Side-chain swaps in a minibinder against a DUF3168 domain-containing protein

An arginine stands out on a helix of the target, a DUF3168 domain-containing protein, in a site rich in alanine, leucine and proline. The binder is a 76-residue minibinder. All structures and binding outcomes here are computed predictions, and none has been measured in an experiment.

Target sequence: MAPDRALQRALLARFLAEPALLALVPAANIIDGDGAPQRFPSILFGEGQAVREPQSLCGRERRLYATLHVWTKSAPLARDIADGIVAAVEGATLPLEGGHRAVTAIVSSSRLLRDPDGETSHGVVTVESLVEVAR

Starting binder sequence: SPPSMEVILKIKDGGKIIIRNADKKLFEKMKKNNPDSKVKMLDKNTIEMEITEEVAKEYAEFEHGPDVGATVKRVD

Here is the predicted structure of the unmutated complex.
Amino acid sequence: MAPDRALQRALLARFLAEPALLALVPAANIIDGDGAPQRFPSILFGEGQAVREPQSLCGRERRLYATLHVWTKSAPLARDIADGIVAAVEGATLPLEGGHRAVTAIVSSSRLLRDPDGETSHGVVTVESLVEVAR
Amino acid sequence: SPPSMEVILKIKDGGKIIIRNADKKLFEKMKKNNPDSKVKMLDKNTIEMEITEEVAKEYAEFEHGPDVGATVKRVD
């Protein structure tokens, strides 16, 4: 399994196993998605990116980025969901499929945006993980 | 200290999420935020939320994979 897919699957499983997030977001609305949200509140997984770690002596480490999109009809709820994502990512070890190992996992950025109509809030949360790729 | 919450994902029979060592405060929040799902207390410390078969199939892909950072169990 590719390490970026392993990270996405681990994050999804972690969120579905986090009662604090399930209290805020319907489990059915934590999904892999593209484009505009269909349901509110929701967490949509966006594009991932993998970059070789420049200081890796053997090229076995990659710095992965996973983008999460939080969609709500309430700015406070969007903040609460983003905080729940931070706690979930940084409060637990993320076991990866395929023999990969997440050396670190943090939320490296979090932005809250407001739709022009003033009704919809959009959180963009980036998870950054240094991953040791399986041999 | 109180026991940690445990999330159990039951895939077959339409799919369910079971949260053990929960409380009524969490139940009220889940019910409020999941209006289209059946959310109920099985006892004073256990919450059940039914999910659709479509969502249960998405969870099944994760249950075939590795351990994740929380206790997640598959019951077939």

At the start, the binder's first helix lies against target L22, A23 and L24. Its second helix sets Y59 on target L16, and F62 on target A13 and the arginine, R9. Its strands cover target A17 and P19. Each variant is made from the best design so far and compared with it.

The predicted affinity conferred by K to Y at position 29 trails that of the starting design. K29, in the binder's first helix, rests on target A23, whereas the tyrosine variant cannot be placed reliably. A rigid ring may fit here less easily than a flexible chain. The lysine stays.

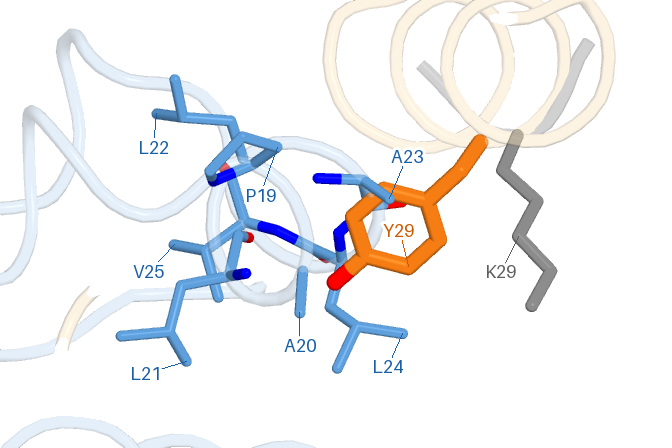
K to Y at position 29, laid onto the earlier pose near target L22, A23 and L24, with the old side chain gray, the new one orange and target residues blue. Dashes in these pictures mark polar contacts in a single prediction; the text goes by what most predictions agree on, which may be fewer bonds.

F to D at position 62 is likely to be detrimental to binding. The second helix loses the ring that lies on target R9 and A13, and no dependable pose emerges. A carboxylate could in principle pair with arginine, but nonpolar coverage seems to matter more here, and the swap is dropped.

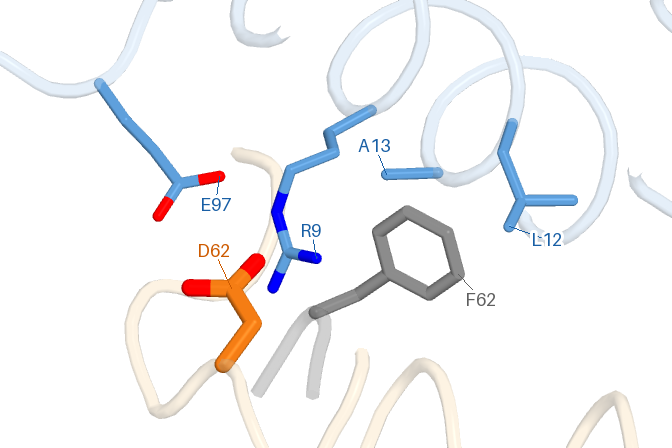
F to D at position 62, with target R9, L12, A13 and E97.

Within the binder, L to Q at position 26 leaves predicted affinity about the same. This first-helix residue trades contact with target A23 for contact with target P19, including a hydrogen bond to its backbone. The new bond may only repay the cost of taking an amide out of water. Leucine is retained.

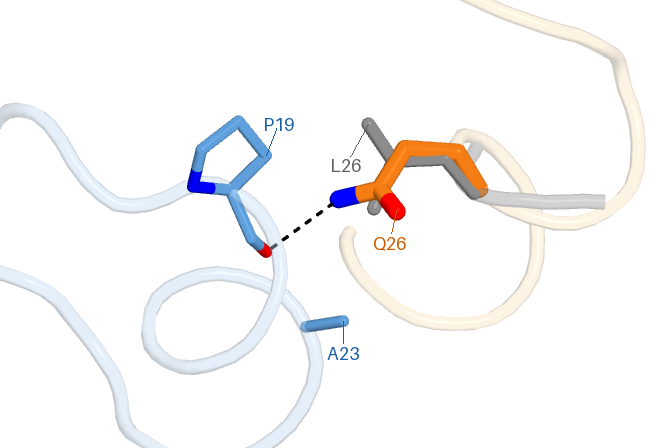
L to Q at position 26, with target P19 and A23.

For E to D at position 61, the affinity prediction is an improvement over the starting design. The glutamate, in the second helix, only grazes target R9, while the aspartate forms a salt bridge with it. The shorter chain probably holds the same charge in a better place. Binder Y59 also gains a hydrogen bond to the backbone of target R9, and the backbone of binder E63 bonds to target E97, though this brings two acids close. The swap is carried forward.

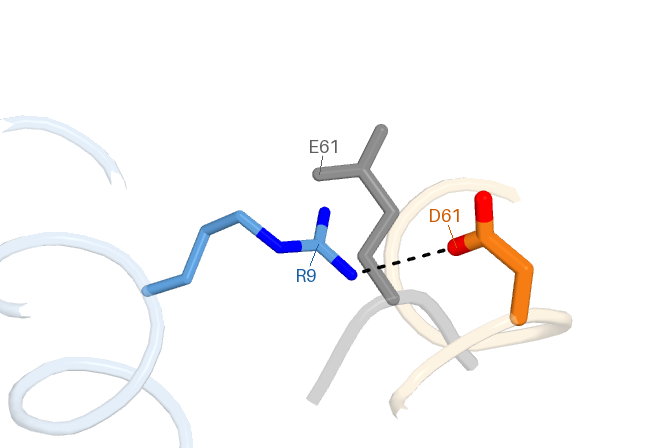
E to D at position 61 beside target R9, with the old binder laid onto the new pose.

The variant with L to F at position 26 is modelled as roughly equivalent to the best design so far. Leucine now touches target P19, and the larger ring reaches target A23 as well. Binder M30 loses target L22 and binder Y59 loses its new hydrogen bond, which may cancel the gain. The swap is not kept.

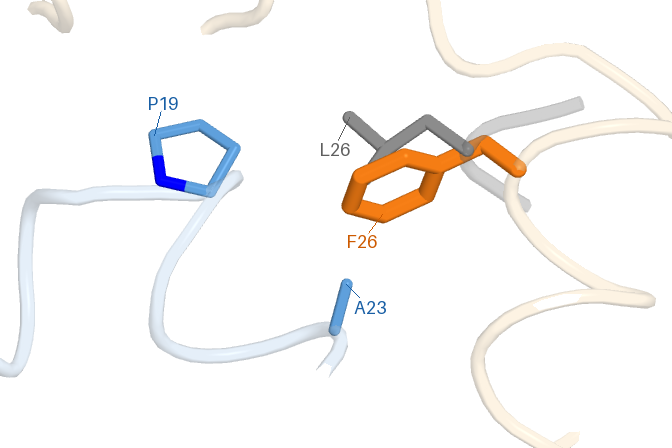
L to F at position 26, with target P19 and A23.

The predicted affinity conferred by I to V at position 19 with D to W at position 61 falls far below that of the best design so far. Binder I19, on the second strand, sits at the fringe of target P19 and L22, and binder D61 pairs with target R9. The variant has no reliable pose. Replacing a salt bridge with a bulky indole is a plausible cause, but the two swaps cannot be separated, and both are dropped.

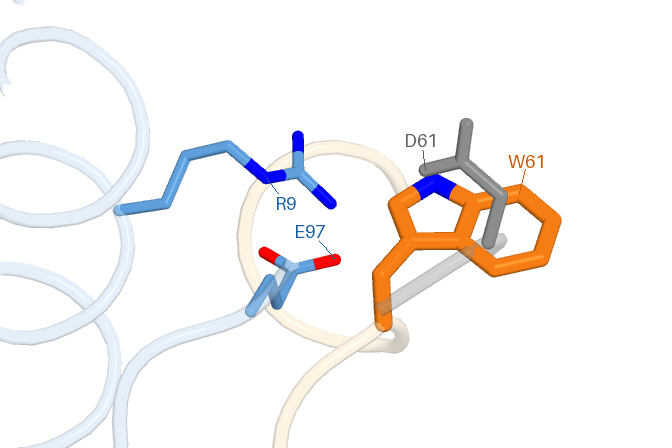
D to W at position 61, with target R9 and E97.

E to I at position 58 is likely to be about neutral for binding. This second-helix glutamate has a salt bridge to target R5 and a bond from its backbone to target R9, but lies near the like charge of target D32. Isoleucine instead rests against target R9, A13 and E97. Losing both an attraction and a repulsion while adding packing may be an even trade. Glutamate stays.

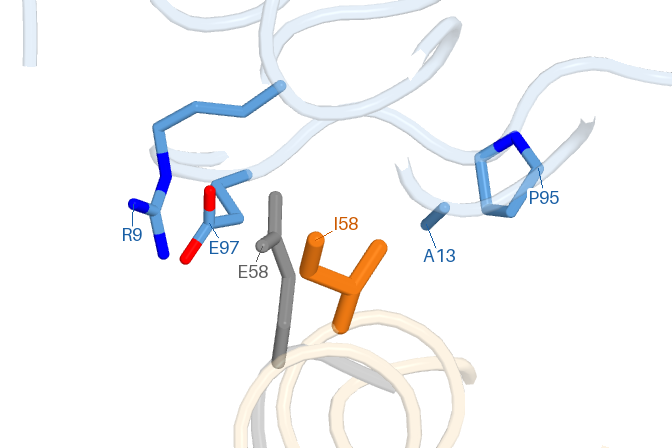
E to I at position 58 with target R9, A13, P95 and E97, the old binder laid onto the new pose.

Within the binder, V to M at position 55 with F to E at position 62 sharply decreases predicted affinity. Both lie in the second helix, where V55 skims target L16 and F62 covers target R9, A10, A13 and E97. The variant finds no convincing placement. The result echoes the earlier acid at position 62, although the methionine may contribute. Neither is kept.

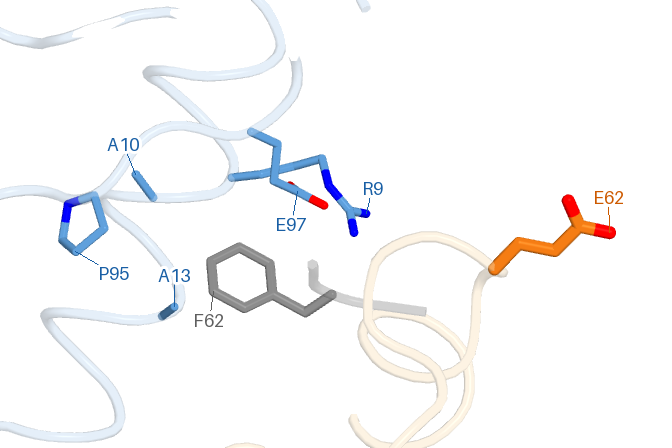
F to E at position 62, laid onto the earlier pose with target R9, A10, A13 and E97.

For F to V at position 62, the prediction is a decline in affinity. Valine still meets target R9 and A13 but no longer reaches A10 or E97, and binder E63 loses its backbone bond to target E97. Being nonpolar is apparently not enough without the breadth of the ring. Phenylalanine remains.

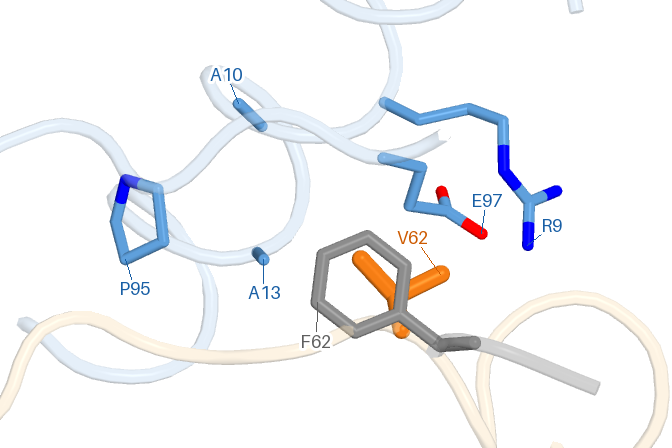
F to V at position 62, with target R9, A10, A13 and E97.

The variant with E to K at position 58 is expected to bind about as well as the best design so far. The salt bridge to target R5 goes, and lysine makes only glancing contact with target R9, L12 and D32. Tolerance of a charge reversal suggests that the glutamate's attraction and repulsion nearly balance in this design. The swap is set aside.

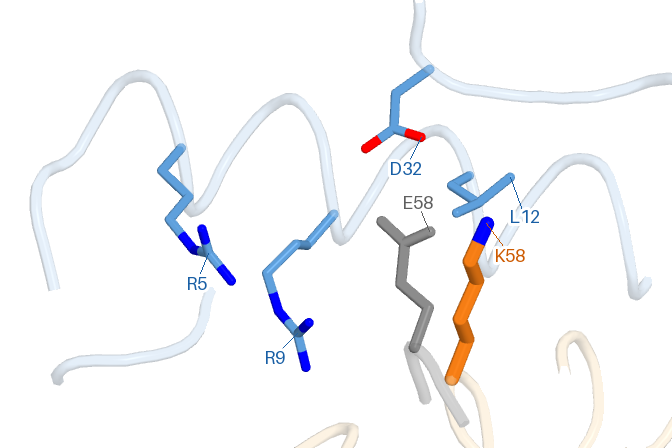
E to K at position 58, with target R5, R9, L12 and D32.

The computed affinity conferred by Y to K at position 59 with V to M at position 72 trails that of the best design so far. Binder Y59 hydrogen-bonds to the target backbone at R9 and A13 and lies against target L12 and A13. Lysine touches target L12 and L16 and makes neither bond. On the binder's fifth strand, position 72 moves from target P19 to L16. The lost bonds may explain the decline, but neither swap is tested alone, and both are dropped.

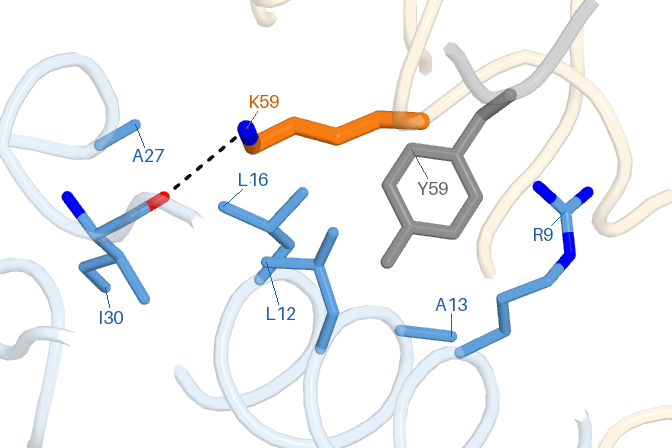
Y to K at position 59, with target R9, L12, A13 and L16.

I to R at position 19 is likely to be strongly detrimental to binding. Isoleucine only brushes target P19 and L22, yet with arginine the binder cannot be placed with confidence. A long, charged chain may suit neither this nonpolar patch nor the binder's own packing. Isoleucine stays.

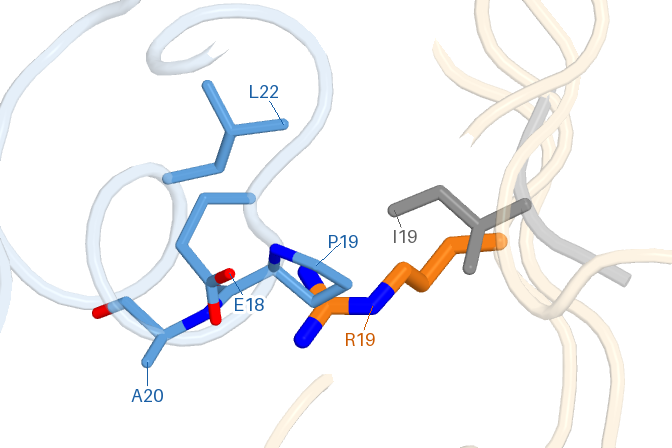
I to R at position 19, laid onto the earlier pose with target E18, P19, A20 and L22.

Within the binder, S to V at position 37 with A to M at position 70 greatly increases predicted affinity. Neither original residue has a steady contact with the target. Now the valine, in a loop, meets target P26, and the methionine, on the fifth strand, reaches target A13. Binder N34 also gains a hydrogen bond to the backbone of target L24. Added nonpolar surface seems to fill space that the smaller residues leave open, though the credit cannot be divided. Both swaps are carried forward.

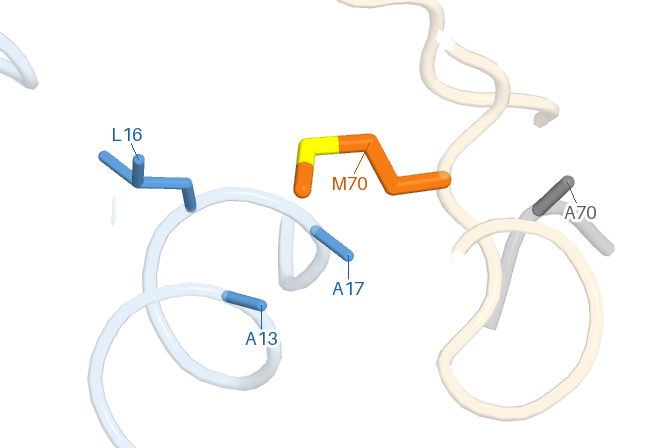
A to M at position 70 with target A13, L16 and A17, the old binder laid onto the new pose.

For E to L at position 58, the affinity forecast is a decline from the best design so far. The glutamate now forms salt bridges with both target R5 and R9, while leucine touches only target I31. Isoleucine and lysine are tolerated in the earlier design, so the acid may have become more valuable with a second partner and no close approach to target D32. Glutamate is kept.

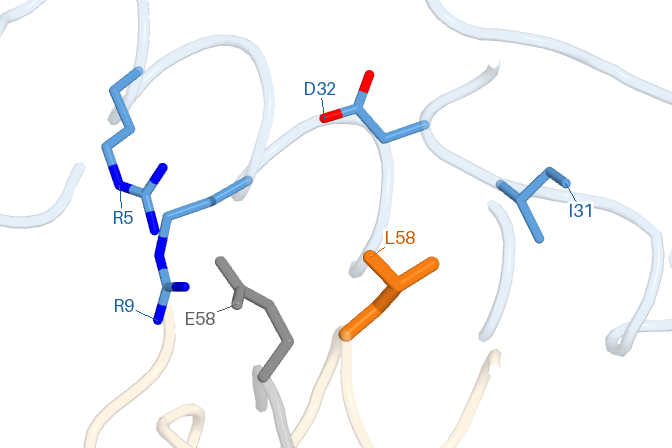
E to L at position 58, with target R5, R9, I31 and D32.

The variant with I to G at position 11 is modelled as an improved binder. This first-strand position has no steady target contact before or after, so its own contacts do not explain the result. The pose shifts: binder M5, L26 and K29 gain target A17, P19 and L24 respectively, while binder V7 leaves target A17 and P19. The effect is presumably indirect. The swap is carried forward.

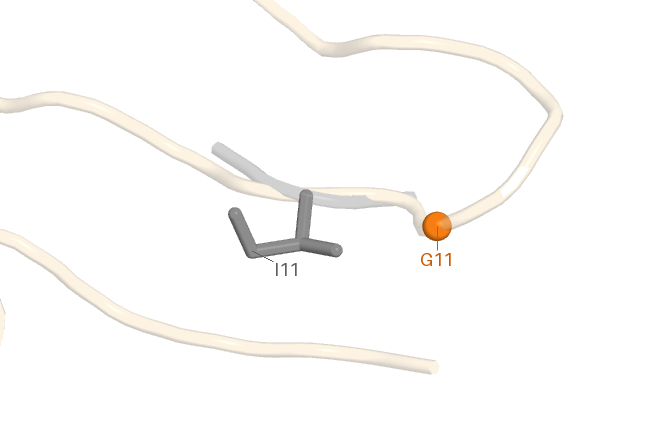
I to G at position 11, with the old binder laid onto the new pose and no target residue near enough to draw.

The predicted affinity conferred by I to Y at position 19 lags far behind that of the best design so far. Isoleucine now rests on target P19, and the tyrosine variant has no trustworthy pose. Together with the arginine result, this suggests a tight space that rejects larger, more polar side chains. The swap is discarded.

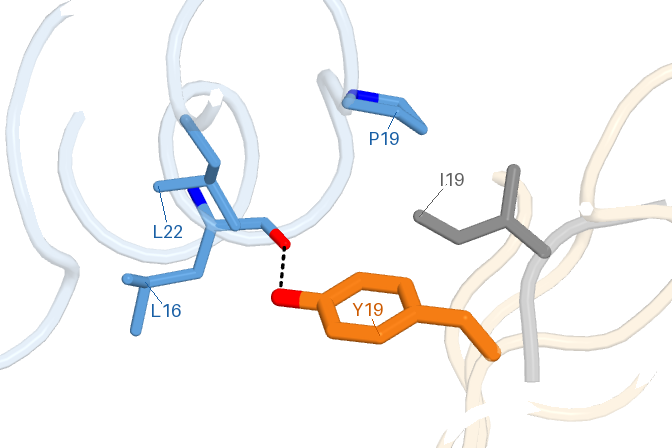
I to Y at position 19, with target L16, P19 and L22.

K to I at position 29 is likely to make little difference to binding. Lysine lies along target A23 and L24, and isoleucine keeps only A23, while binder N33 picks up target L24. The charge appears dispensable, so the earlier trouble with tyrosine more probably reflects its size or shape. Lysine stays.

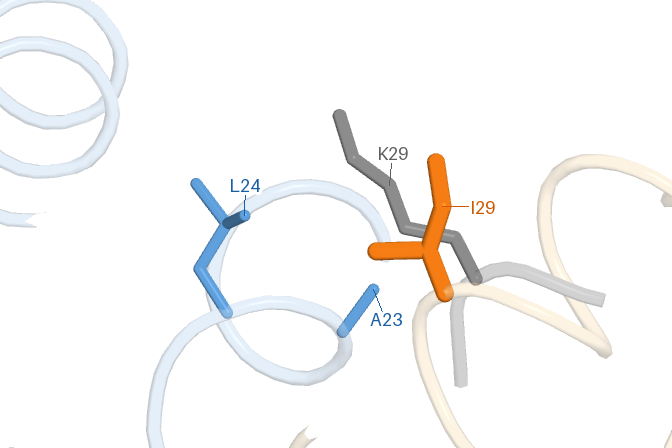
K to I at position 29, with target A23 and L24.

Within the binder, L to F at position 26 with V to I at position 68 leaves expected affinity essentially unchanged. Phenylalanine extends the contact with target P19 to A20 and A23. In a binder loop, isoleucine keeps the valine's contacts with target A13, A17 and P95 but loses R14. The salt bridge from binder E54 to target R39 also goes, so gains and losses may offset each other. Neither swap is kept.

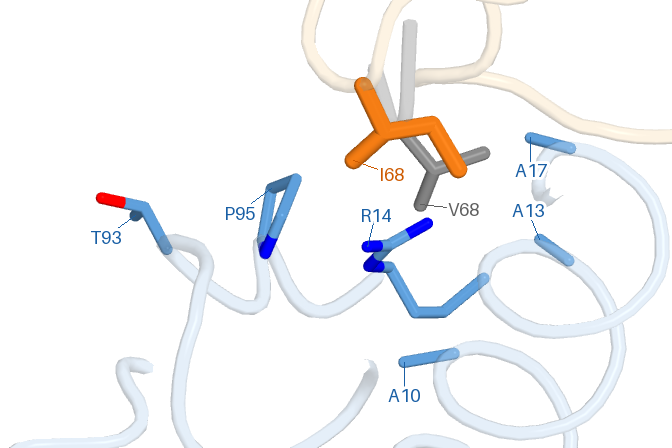
V to I at position 68, with target A13, R14, A17 and P95.

The best design overall carries I to G at position 11, S to V at position 37, E to D at position 61 and A to M at position 70. It is predicted to bind far better than the start, and its interface is modelled with confidence.

Final binder sequence: SPPSMEVILKGKDGGKIIIRNADKKLFEKMKKNNPDVKVKMLDKNTIEMEITEEVAKEYADFEHGPDVGMTVKRVD

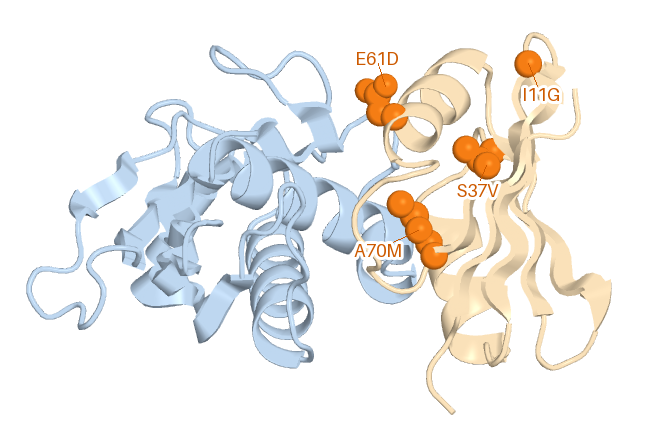
The whole final complex, with the target pale blue, the binder pale orange and the side chains that differ from the start as orange spheres.

The predictions favor broad nonpolar coverage of the target from R9 to L24. Binder F62 spans target R9, L12, A13 and L16, and its ring is preferred to valine or aspartate. Binder P66, V68 and M70 surround target A13, while binder M5, I19, L26 and M30 gather on target P19. Methionine at position 70 and valine at position 37 are favored as a pair, and glycine at position 11 seems to help through the pose.

Polar contacts frame that surface. Binder N33, N34 and Y59 bond to the target backbone, and binder E54 pairs with target R39. The predictions favor aspartate at position 61, and glutamate at position 58 when it reaches both target R5 and R9. Those salt bridges depend on the pose: in the final complex, binder D61 meets target R9 through its own backbone, and binder E58 lies on target L16. Binder position 26 accepts leucine, glutamine or phenylalanine, and position 29 accepts lysine or isoleucine. The predictions argue against tyrosine at position 29, a small or acidic residue at position 62 and, most strongly, arginine or tyrosine in place of the compact isoleucine at position 19.